The target is an MBL fold metallo-hydrolase from Actinomycetes, a member of a family whose enzymes typically hold metal ions in their active sites. The sequence shown may be one domain of it.

Target sequence: MTGVRVTATLVKHPPVFPSFGFRCETEDGSVVFSGDTTVSENLMRLASGADVLVHEVINVDVLDGLVPPKIIAHLLESHTNVDDVGAVAESAGVGTLVLNHLVPGDPAEVNDGQWRRRAQRGFSGKVVVGRDLMTVGVGKRRR

The site is mostly greasy. One target strand runs through Val4, Arg5, Val6, Ala8 and Leu10; beside it lie Phe20, Phe22 and Cys24, also in strands, and the loop residues Phe17 and Pro18. Arg5 is the charged exception.

The binder is a 65-residue minibinder, and this is the first reference:

Starting binder sequence: DERYAELLPPMISILRELGFNVVAARIEDNRIYFELIDENGEKYSGVAELLDDDLPFEILIRKVN

The predicted pose of the binder on its target:
Amino acid sequence: MTGVRVTATLVKHPPVFPSFGFRCETEDGSVVFSGDTTVSENLMRLASGADVLVHEVINVDVLDGLVPPKIIAHLLESHTNVDDVGAVAESAGVGTLVLNHLVPGDPAEVNDGQWRRRAQRGFSGKVVVGRDLMTVGVGKRRR
Amino acid sequence: DERYAELLPPMISILRELGFNVVAARIEDNRIYFELIDENGEKYSGVAELLDDDLPFEILIRKVN
């Protein structure tokens, strides 16, 4: 591992405080990790122009009709819905969006194609579902 | 400064997510100095500081040779 610069910023995960997203810079590229957060302006600012954004996601549509609407509202106060994450990545201007911390995590409920199609809305870059062990396209560790 | 002590756990958590184990940490002169090793036993040093009066921070990590 060569030299690494890590910059952290506050993100929004109520009632938890402080919560951080962070950006890693090396000679080979830049990666931003959202941490657990709802849509955060601090995170979008931190991620500006990064090669990769690794972002948490939930899919609230699979909960529709199964839980009260106020439970869905509470989840969205602290997490990012898959329908919103593409716009976050586009606003930041990243090249690749990696979906992480998938909720629900069971591919029988939401498969990789469904995650990708939803996250692609409003995003012109590449979407990768981070469920599998895979090398993301940043730096010398792309393979 | 109390803020440095409060930020140590999240800093260690971030370092672990990046593949570093923290061997030692000390707070000195508004900085935190880390001794780190990766899973291959390679040694690194880290220096962390707050970017201003708020909680945002920066950690600079370099290999020790």
């Amino acid at each position: 591992m060569t030299g690494v610069r890590v910059t952290a910023t506050l993100v929004k995960h109520p009632p938890v405080f402080p919560s951080f997203g962070f950006r890693c810079e090396t000679e080979d590229g830049s990666v931003v990790f959202s941490g657990d957060t709802t849509v955060s302006e601090n995170l979008m600012r931190l991620a500006s122009g990064a090669d990769v954004l690794v972002h948490e996601v939930i899919n609230v549509d699979v909960l529709d009709g199964l839980v009260p609407p106020k439970i869905i509202a509470h989840l969205l106060e602290s997490h990012t819905n898959v329908d919103d994450v593409g716009a976050v990545a586009e606003s930041a201007g990243v090249g690749t969006l990696v979906l992480n911390h998938l909720v629900p995590g069971d591919p029988a409920e939401v498969n990789d194609g469904q995650w990708r199609r939803r996250a692609q809305r409003g995003f012109s870059g590449k979407v990768v579902v981070g469920r599998d062990l895979m090398t993301v396209g940043v730096g010398k560790r792309r393979r | 400064d109390e803020r440095y002590a409060e930020l140590l756990p999240p800093m260690i958590s971030i370092l672990r997510e990046l593949g570093f184990n923290v061997v030692a940490a000390r707070i000195e002169d508004n900085r935190i100095y880390f001794e780190l090793i990766d899973e291959n036993g390679e040694k690194y040093s880290g220096v962390a500081e707050l970017l201003d009066d708020d909680l945002p921070f920066e950690i600079l990590i370099r290999k020790v040779n």

Its helix 1 lays Leu7, Pro10, Ile14, Glu17 and Leu18 over the target's phenylalanines. Its strand 4 pairs backbone to backbone with the target strand, through Phe57, Ile59 and Ile61, while Glu58 forms a salt bridge with the target's Arg5. The structures are predicted, and every verdict below comes from scoring their interfaces, not from a binding experiment.

Each variant carries two mutations and is compared with the current reference.

**Variant 1: positions 10 and 61**

Problem: The mutations are proline 10 to isoleucine and isoleucine 61 to tryptophan. In the reference, Pro10 touches the target's Phe20, and Ile61 pairs with the backbone of Val4 and rests against its side chain. Is this pair predicted to be harmful or helpful?

Solution: Harmful, by a wide margin in the prediction, so the reference stays. The model finds no placement it trusts, so there are no new contacts to read. Tryptophan is much larger than isoleucine and may not fit beside Val4, but the two mutations cannot be separated.

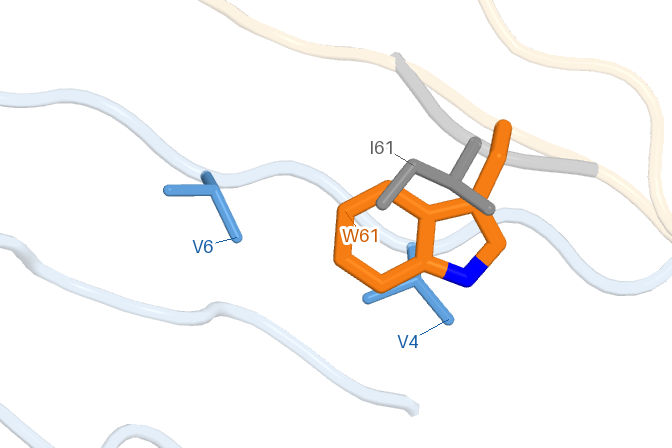
Isoleucine 61 to tryptophan, with the old side chain gray, the new one orange, and the target's Val4 and Val6 blue. Throughout, dashed lines are the polar contacts of just the one model drawn; the text counts only contacts that most of the models share.

**Variant 2: positions 18 and 59**

Problem: Leucine 18 to lysine comes with isoleucine 59 to arginine. Leu18 sits on helix 1 against the target's Phe22 and Cys24; Ile59 pairs with the backbone of Val6. Are the two tolerated without loss of predicted affinity?

Solution: No, a large loss is predicted, and the reference is kept. Again the binder has no reliable position on the target. Both mutations put a positive charge where a greasy side chain was, which probably suits this surface poorly.

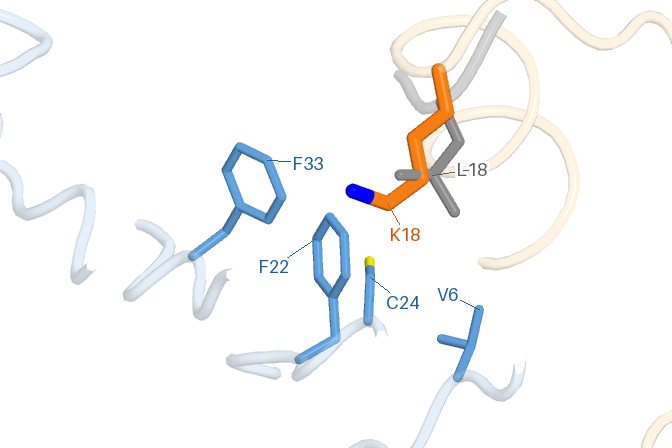
Leucine 18 to lysine, laid onto the earlier design's pose, near the target's Val6, Phe22, Cys24 and Phe33.

**Variant 3: positions 14 and 17**

Problem: Isoleucine 14 becomes asparagine and glutamate 17 becomes arginine. Both old residues lie on helix 1 and touch the target's Phe22. For predicted binding, is the variant an upgrade or a downgrade?

Solution: A steep downgrade, by prediction; the reference does not change. The modelled complex is too uncertain to show what the new residues touch. Trading greasy Ile14 for polar asparagine may weaken the cover over Phe22, though arginine 17 could share the blame.

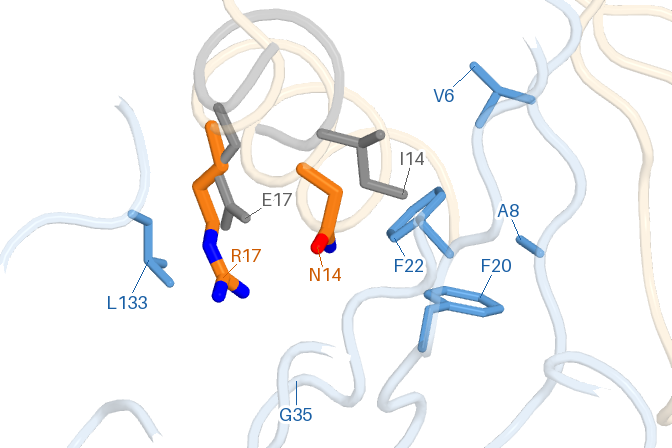
Isoleucine 14 to asparagine and glutamate 17 to arginine, with the target's Val6, Ala8, Phe20, Phe22, Gly35 and Leu133.

**Variant 4: positions 14 and 60**

Problem: Here the mutations are isoleucine 14 to glutamate and leucine 60 to isoleucine. Ile14 covers the target's Phe22, and Leu60, on strand 4, lies against Arg5. Could they give the binder a tighter predicted hold?

Solution: No, a much looser hold is predicted, and the reference remains. No dependable pose comes out, so the contacts cannot explain the result. A negative charge facing Phe22 is the likelier problem, since leucine and isoleucine are so alike, but that is an inference.

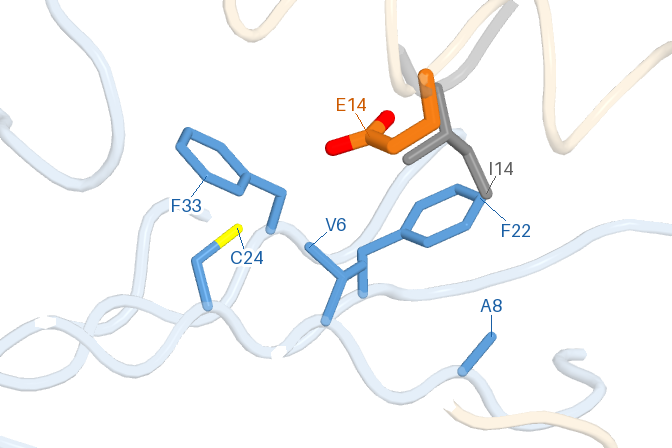
Isoleucine 14 to glutamate, near the target's Val6, Ala8, Phe22, Cys24 and Phe33.

**Variant 5: positions 17 and 56**

Problem: Glutamate 17 to glutamine joins proline 56 to serine. Glu17 touches the target's Phe22; Pro56, in the loop before strand 4, only grazes Ala8. Is the pair predicted to be harmful or helpful?

Solution: Helpful, according to the prediction, and this variant becomes the new reference. Gln17 still touches Phe22, and Ser56 gains a hydrogen bond to the target's Thr9. Leu55 gives up its contacts with Pro18 and Phe20, so the gain comes at some cost. Removing a negative charge beside a greasy ring may help, as may the new hydrogen bond; the test does not say which matters more.

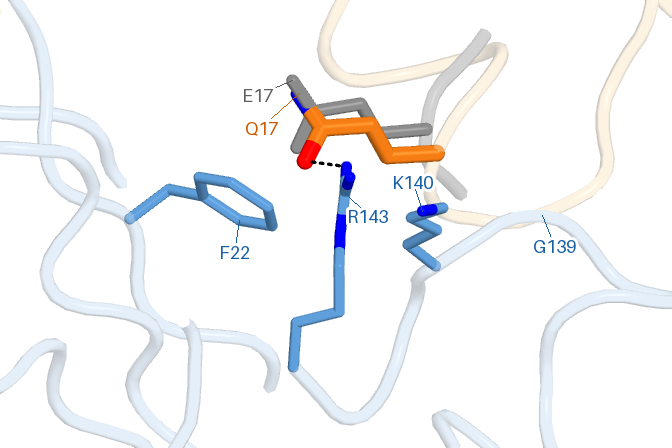
Glutamate 17 to glutamine, with the target's Phe22, Gly139, Lys140 and Arg143.

**Variant 6: positions 57 and 59**

Problem: Two strand 4 residues change: phenylalanine 57 to isoleucine and isoleucine 59 to leucine. Phe57 pairs with the backbone of the target's Ala8 and covers Ala8 and Phe20; Ile59 pairs with Val6. Is this tolerated without loss of predicted affinity?

Solution: No, the predicted loss is large, and the reference holds. Both backbone pairings survive, and Leu59 even gains contact with Val6. But Ile57 no longer covers Ala8, Leu7 loses Phe20, and Ile61 loses its side-chain contact with Val4. Isoleucine lacks the broad aromatic ring of phenylalanine, which may be part of the reason.

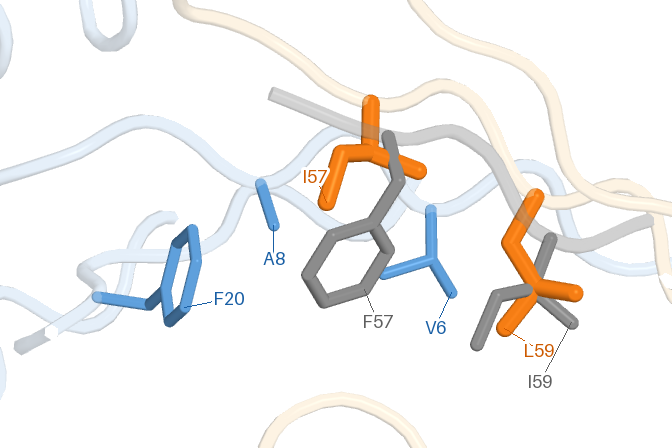
Phenylalanine 57 to isoleucine and isoleucine 59 to leucine, beside the target's Val6, Ala8 and Phe20.

**Variant 7: positions 18 and 61**

Problem: Leucine 18 to glutamate is paired with isoleucine 61 to valine. Leu18 covers the target's Phe22 and Cys24, and Ile61 both pairs with and rests on Val4. Is the variant a predicted upgrade or downgrade?

Solution: A clear downgrade in the prediction, so the reference carries on. Glu18 still reaches Phe22 and Cys24, while Val61 keeps its backbone pairing but loses the side-chain contact. New contacts from Leu55 to Leu10 and from Ser56 to Thr9 do not make up for it. A charge on greasy neighbors and a smaller side chain at 61 are both plausible causes.

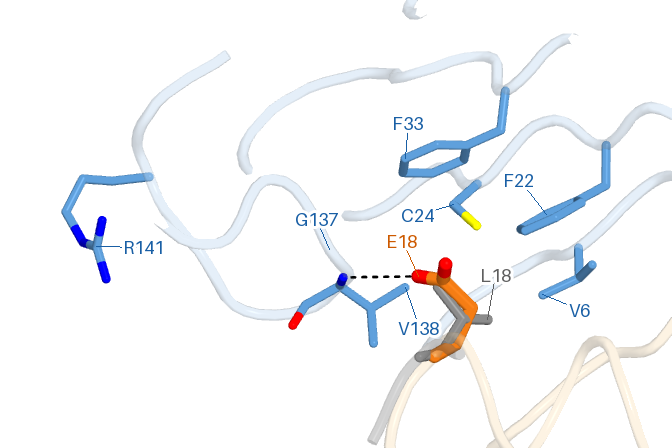
Leucine 18 to glutamate, among the target's Val6, Phe22, Cys24, Phe33, Gly137, Val138 and Arg141.

**Variant 8: positions 18 and 59**

Problem: Leucine 18 to lysine returns, now with isoleucine 59 to leucine. The old residues touch Phe22 and Cys24, and pair with Val6, respectively. Could this give a tighter predicted hold on the target?

Solution: No, the predicted hold is far looser, and the reference is unchanged. The model cannot settle the complex. Leucine 59 is still greasy, so the charge at 18 is the natural suspect, though not an isolated one.

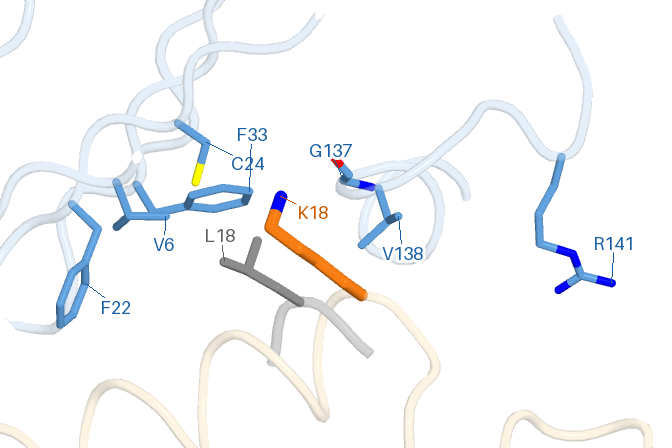
Leucine 18 to lysine, among the target's Val6, Phe22, Cys24, Phe33, Gly137, Val138 and Arg141.

**Variant 9: positions 7 and 39**

Problem: Leucine 7 to methionine goes with glutamate 39 to arginine. Leu7 touches the target's Phe20; Glu39, in a loop, has no lasting contact with the target. Is the pair predicted to be harmful or helpful?

Solution: Neither, by prediction; the reference is retained. Met7 keeps the Phe20 contact, and Arg39 stays out of the interface. Methionine is also greasy and of similar size, which fits the flat result.

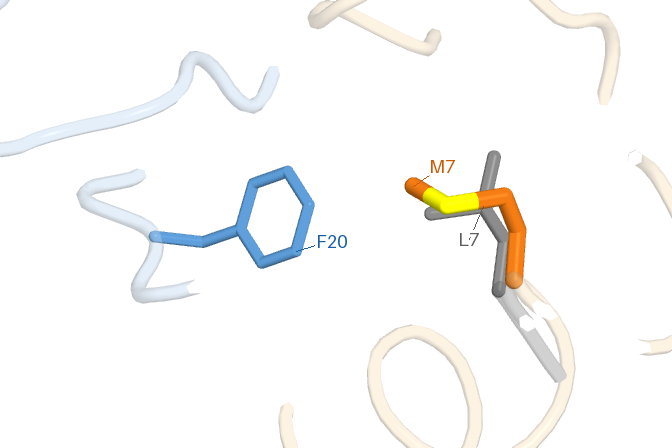
Leucine 7 to methionine, beside the target's Phe20.

**Variant 10: positions 6 and 60**

Problem: The mutations are glutamate 6 to methionine and leucine 60 to isoleucine. Glu6, on helix 1, has no steady partner on the target, and Leu60 lies against Arg5. Are they tolerated without loss of predicted affinity?

Solution: Yes, and predicted affinity improves, making this the new reference. Met6 now touches the target's Pro18, while Ile60 keeps its place on Arg5. The added greasy contact is a reasonable explanation.

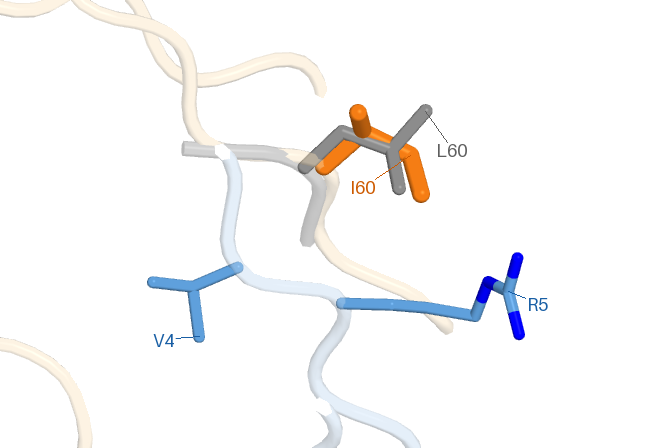
Leucine 60 to isoleucine, with the target's Val4 and Arg5.

**Variant 11: positions 7 and 57**

Problem: Leucine 7 to tryptophan meets phenylalanine 57 to leucine. Leu7 touches Phe20; Phe57 pairs with Ala8 and covers both Ala8 and Phe20. Is the variant a predicted upgrade or downgrade?

Solution: A severe downgrade, as modelled, and the reference stands. Trp7 reaches Ala8, Leu10 and Phe20, but the whole binder shifts. Leu57 keeps only its backbone pairing, and Gln17 and Leu18 both lose Phe22. The large tryptophan may push the binder out of place, and the lost ring at 57 may add to the damage.

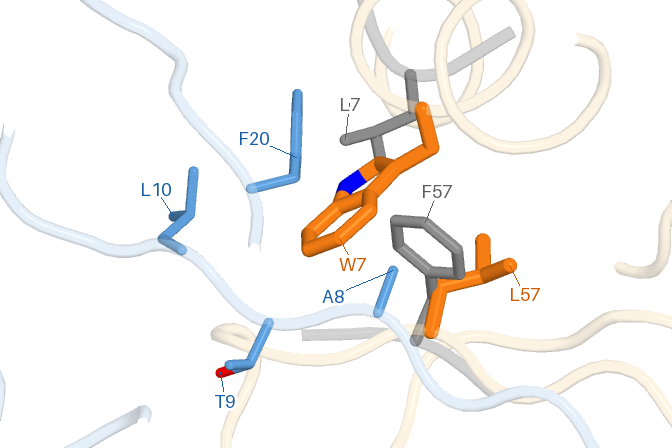
Leucine 7 to tryptophan and phenylalanine 57 to leucine, near the target's Ala8, Thr9, Leu10 and Phe20.

**Variant 12: positions 39 and 60**

Problem: Glutamate 39 to serine accompanies isoleucine 60 back to leucine. Glu39 has no steady target contact, and Ile60 touches Arg5. Could this give a tighter predicted hold?

Solution: No, the predicted hold stays similar, and the reference is not replaced. Ser39 remains without a partner, and Leu60 touches Arg5 just as Ile60 does. The two side chains at 60 are equally greasy and the same size.

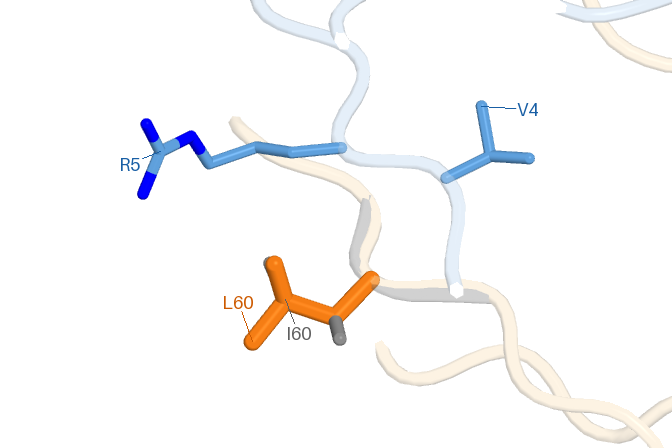
Isoleucine 60 to leucine, with the target's Val4 and Arg5.

**Variant 13: positions 14 and 56**

Problem: Isoleucine 14 to asparagine is tried again, with serine 56 to tyrosine. Ile14 touches Phe22, and Ser56 hydrogen-bonds to Thr9. Is the pair predicted to be harmful or helpful?

Solution: Harmful, and strongly so in the prediction; the reference is kept. Asn14 still touches Phe22, but Gln17 and Leu18 lose it. Tyr56 rests on Ala8 and Thr9 in place of the hydrogen bond. Polar asparagine against Phe22 and bulky tyrosine in the loop are both possible causes.

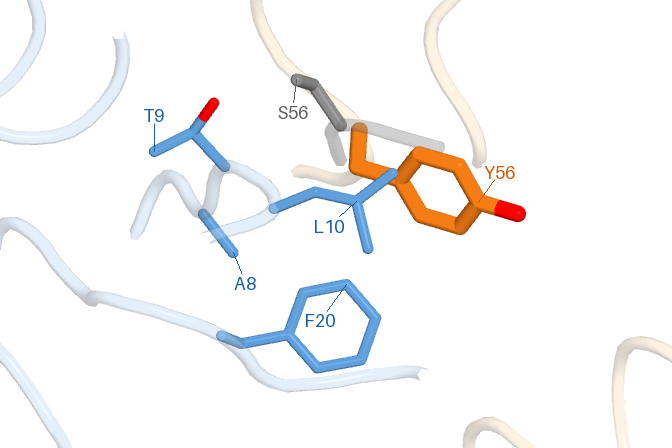
Serine 56 to tyrosine, near the target's Ala8, Thr9, Leu10 and Phe20.

**Variant 14: positions 55 and 63**

Problem: Leucine 55 to isoleucine comes with lysine 63 to leucine. Leu55 touches the target's Leu10, Phe17 and Phe20; Lys63, on strand 4, just brushes Thr2. Are they tolerated without loss of predicted affinity?

Solution: Yes, with predicted affinity essentially unchanged, so the reference stays in place. Ile55 keeps Leu10 and Phe20 but drops Phe17, Leu63 makes no more of Thr2 than lysine did, and Ile61 loses its side-chain contact with Val4. Keeping a greasy residue at 55 may be enough.

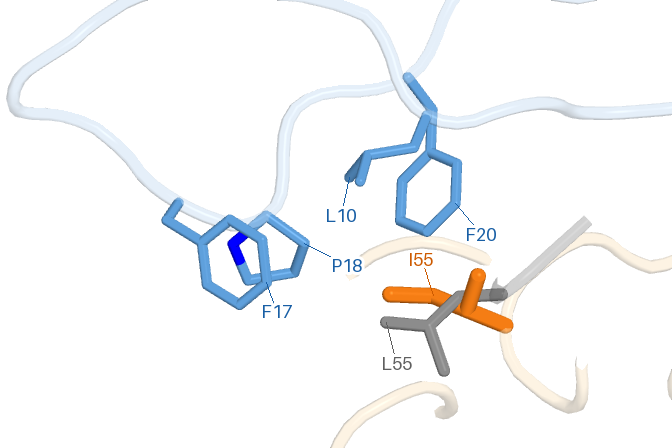
Leucine 55 to isoleucine, among the target's Leu10, Phe17, Pro18 and Phe20.

**Variant 15: positions 14 and 51**

Problem: Isoleucine 14 to methionine is combined with leucine 51 to arginine. Ile14 touches Phe22, while Leu51, in a loop, has only marginal contact with Thr7. Is the variant a predicted upgrade or downgrade?

Solution: A marked downgrade, by prediction, and the reference survives. Met14 touches both Val6 and Phe22, so its own contacts do not explain the drop. Ile61 loses its side-chain contact with Val4. The new charge at 51 may be at fault, but nothing here isolates it.

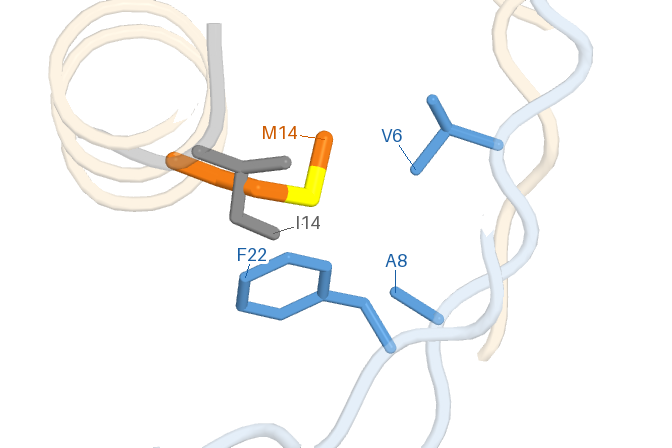
Isoleucine 14 to methionine, with the target's Val6, Ala8 and Phe22.

**Variant 16: positions 18 and 63**

Problem: Leucine 18 to proline goes with lysine 63 to aspartate. Leu18 covers Phe22 and Cys24, and Lys63 brushes Thr2. Could this give the binder a tighter predicted hold?

Solution: No, a far looser hold is predicted, and the reference does not move. No trustworthy pose emerges. Proline tends to disrupt helices, and position 18 lies in one, so that is a likely cause, with aspartate 63 a possible contributor.

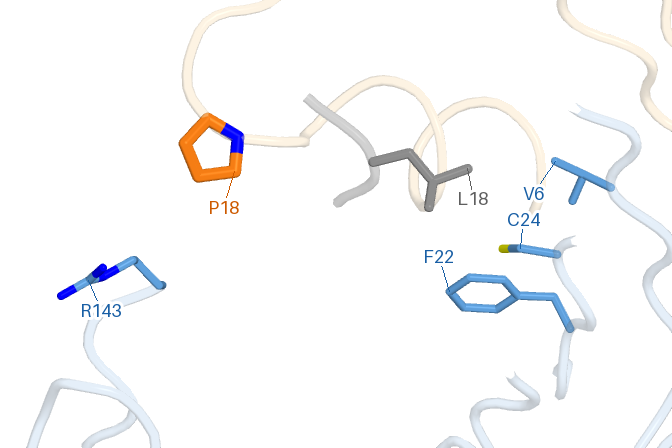
Leucine 18 to proline, laid onto the earlier design's pose, near the target's Val6, Phe22, Cys24 and Arg143.

**What this target wants from a binder**

The best design overall is the reference set by variant 10. It differs from the start by methionine 6, glutamine 17, serine 56 and isoleucine 60.

Best binder sequence: DERYAMLLPPMISILRQLGFNVVAARIEDNRIYFELIDENGEKYSGVAELLDDDLSFEIIIRKVN

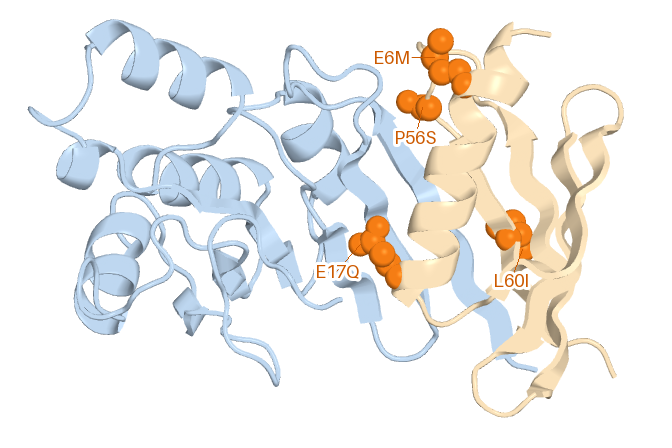
The whole final complex, with the target pale blue, the binder pale orange, and the side chains that differ from the start shown as orange spheres.

The predictions favor a greasy helix face over the target's phenylalanines. Leucine suits position 18: lysine, glutamate and proline there all come with losses. Isoleucine 14 is best left alone, since asparagine, glutamate and even methionine appear only in failing pairs, though the methionine case is clouded by arginine 51. Position 7 accepts leucine or methionine, while tryptophan appears only in a poor pair. Methionine at 6 and glutamine at 17 both belong to predicted improvements, whereas arginine at 17 appears in a steep loss.

On strand 4, the predictions favor phenylalanine at 57 and isoleucine at 59 and 61, although every replacement there was tested alongside another mutation. Position 60 takes leucine or isoleucine equally well against Arg5. Glu58, never mutated, supplies the opposite charge that Arg5 calls for. In the loop, position 55 wants a greasy side chain, and serine at 56 looks better than tyrosine, with some doubt. Position 39 has no steady contact and seems free to vary.

What the predictions advise against is charge facing Phe22 and Cys24, oversized side chains in tight spots, and proline inside the helix.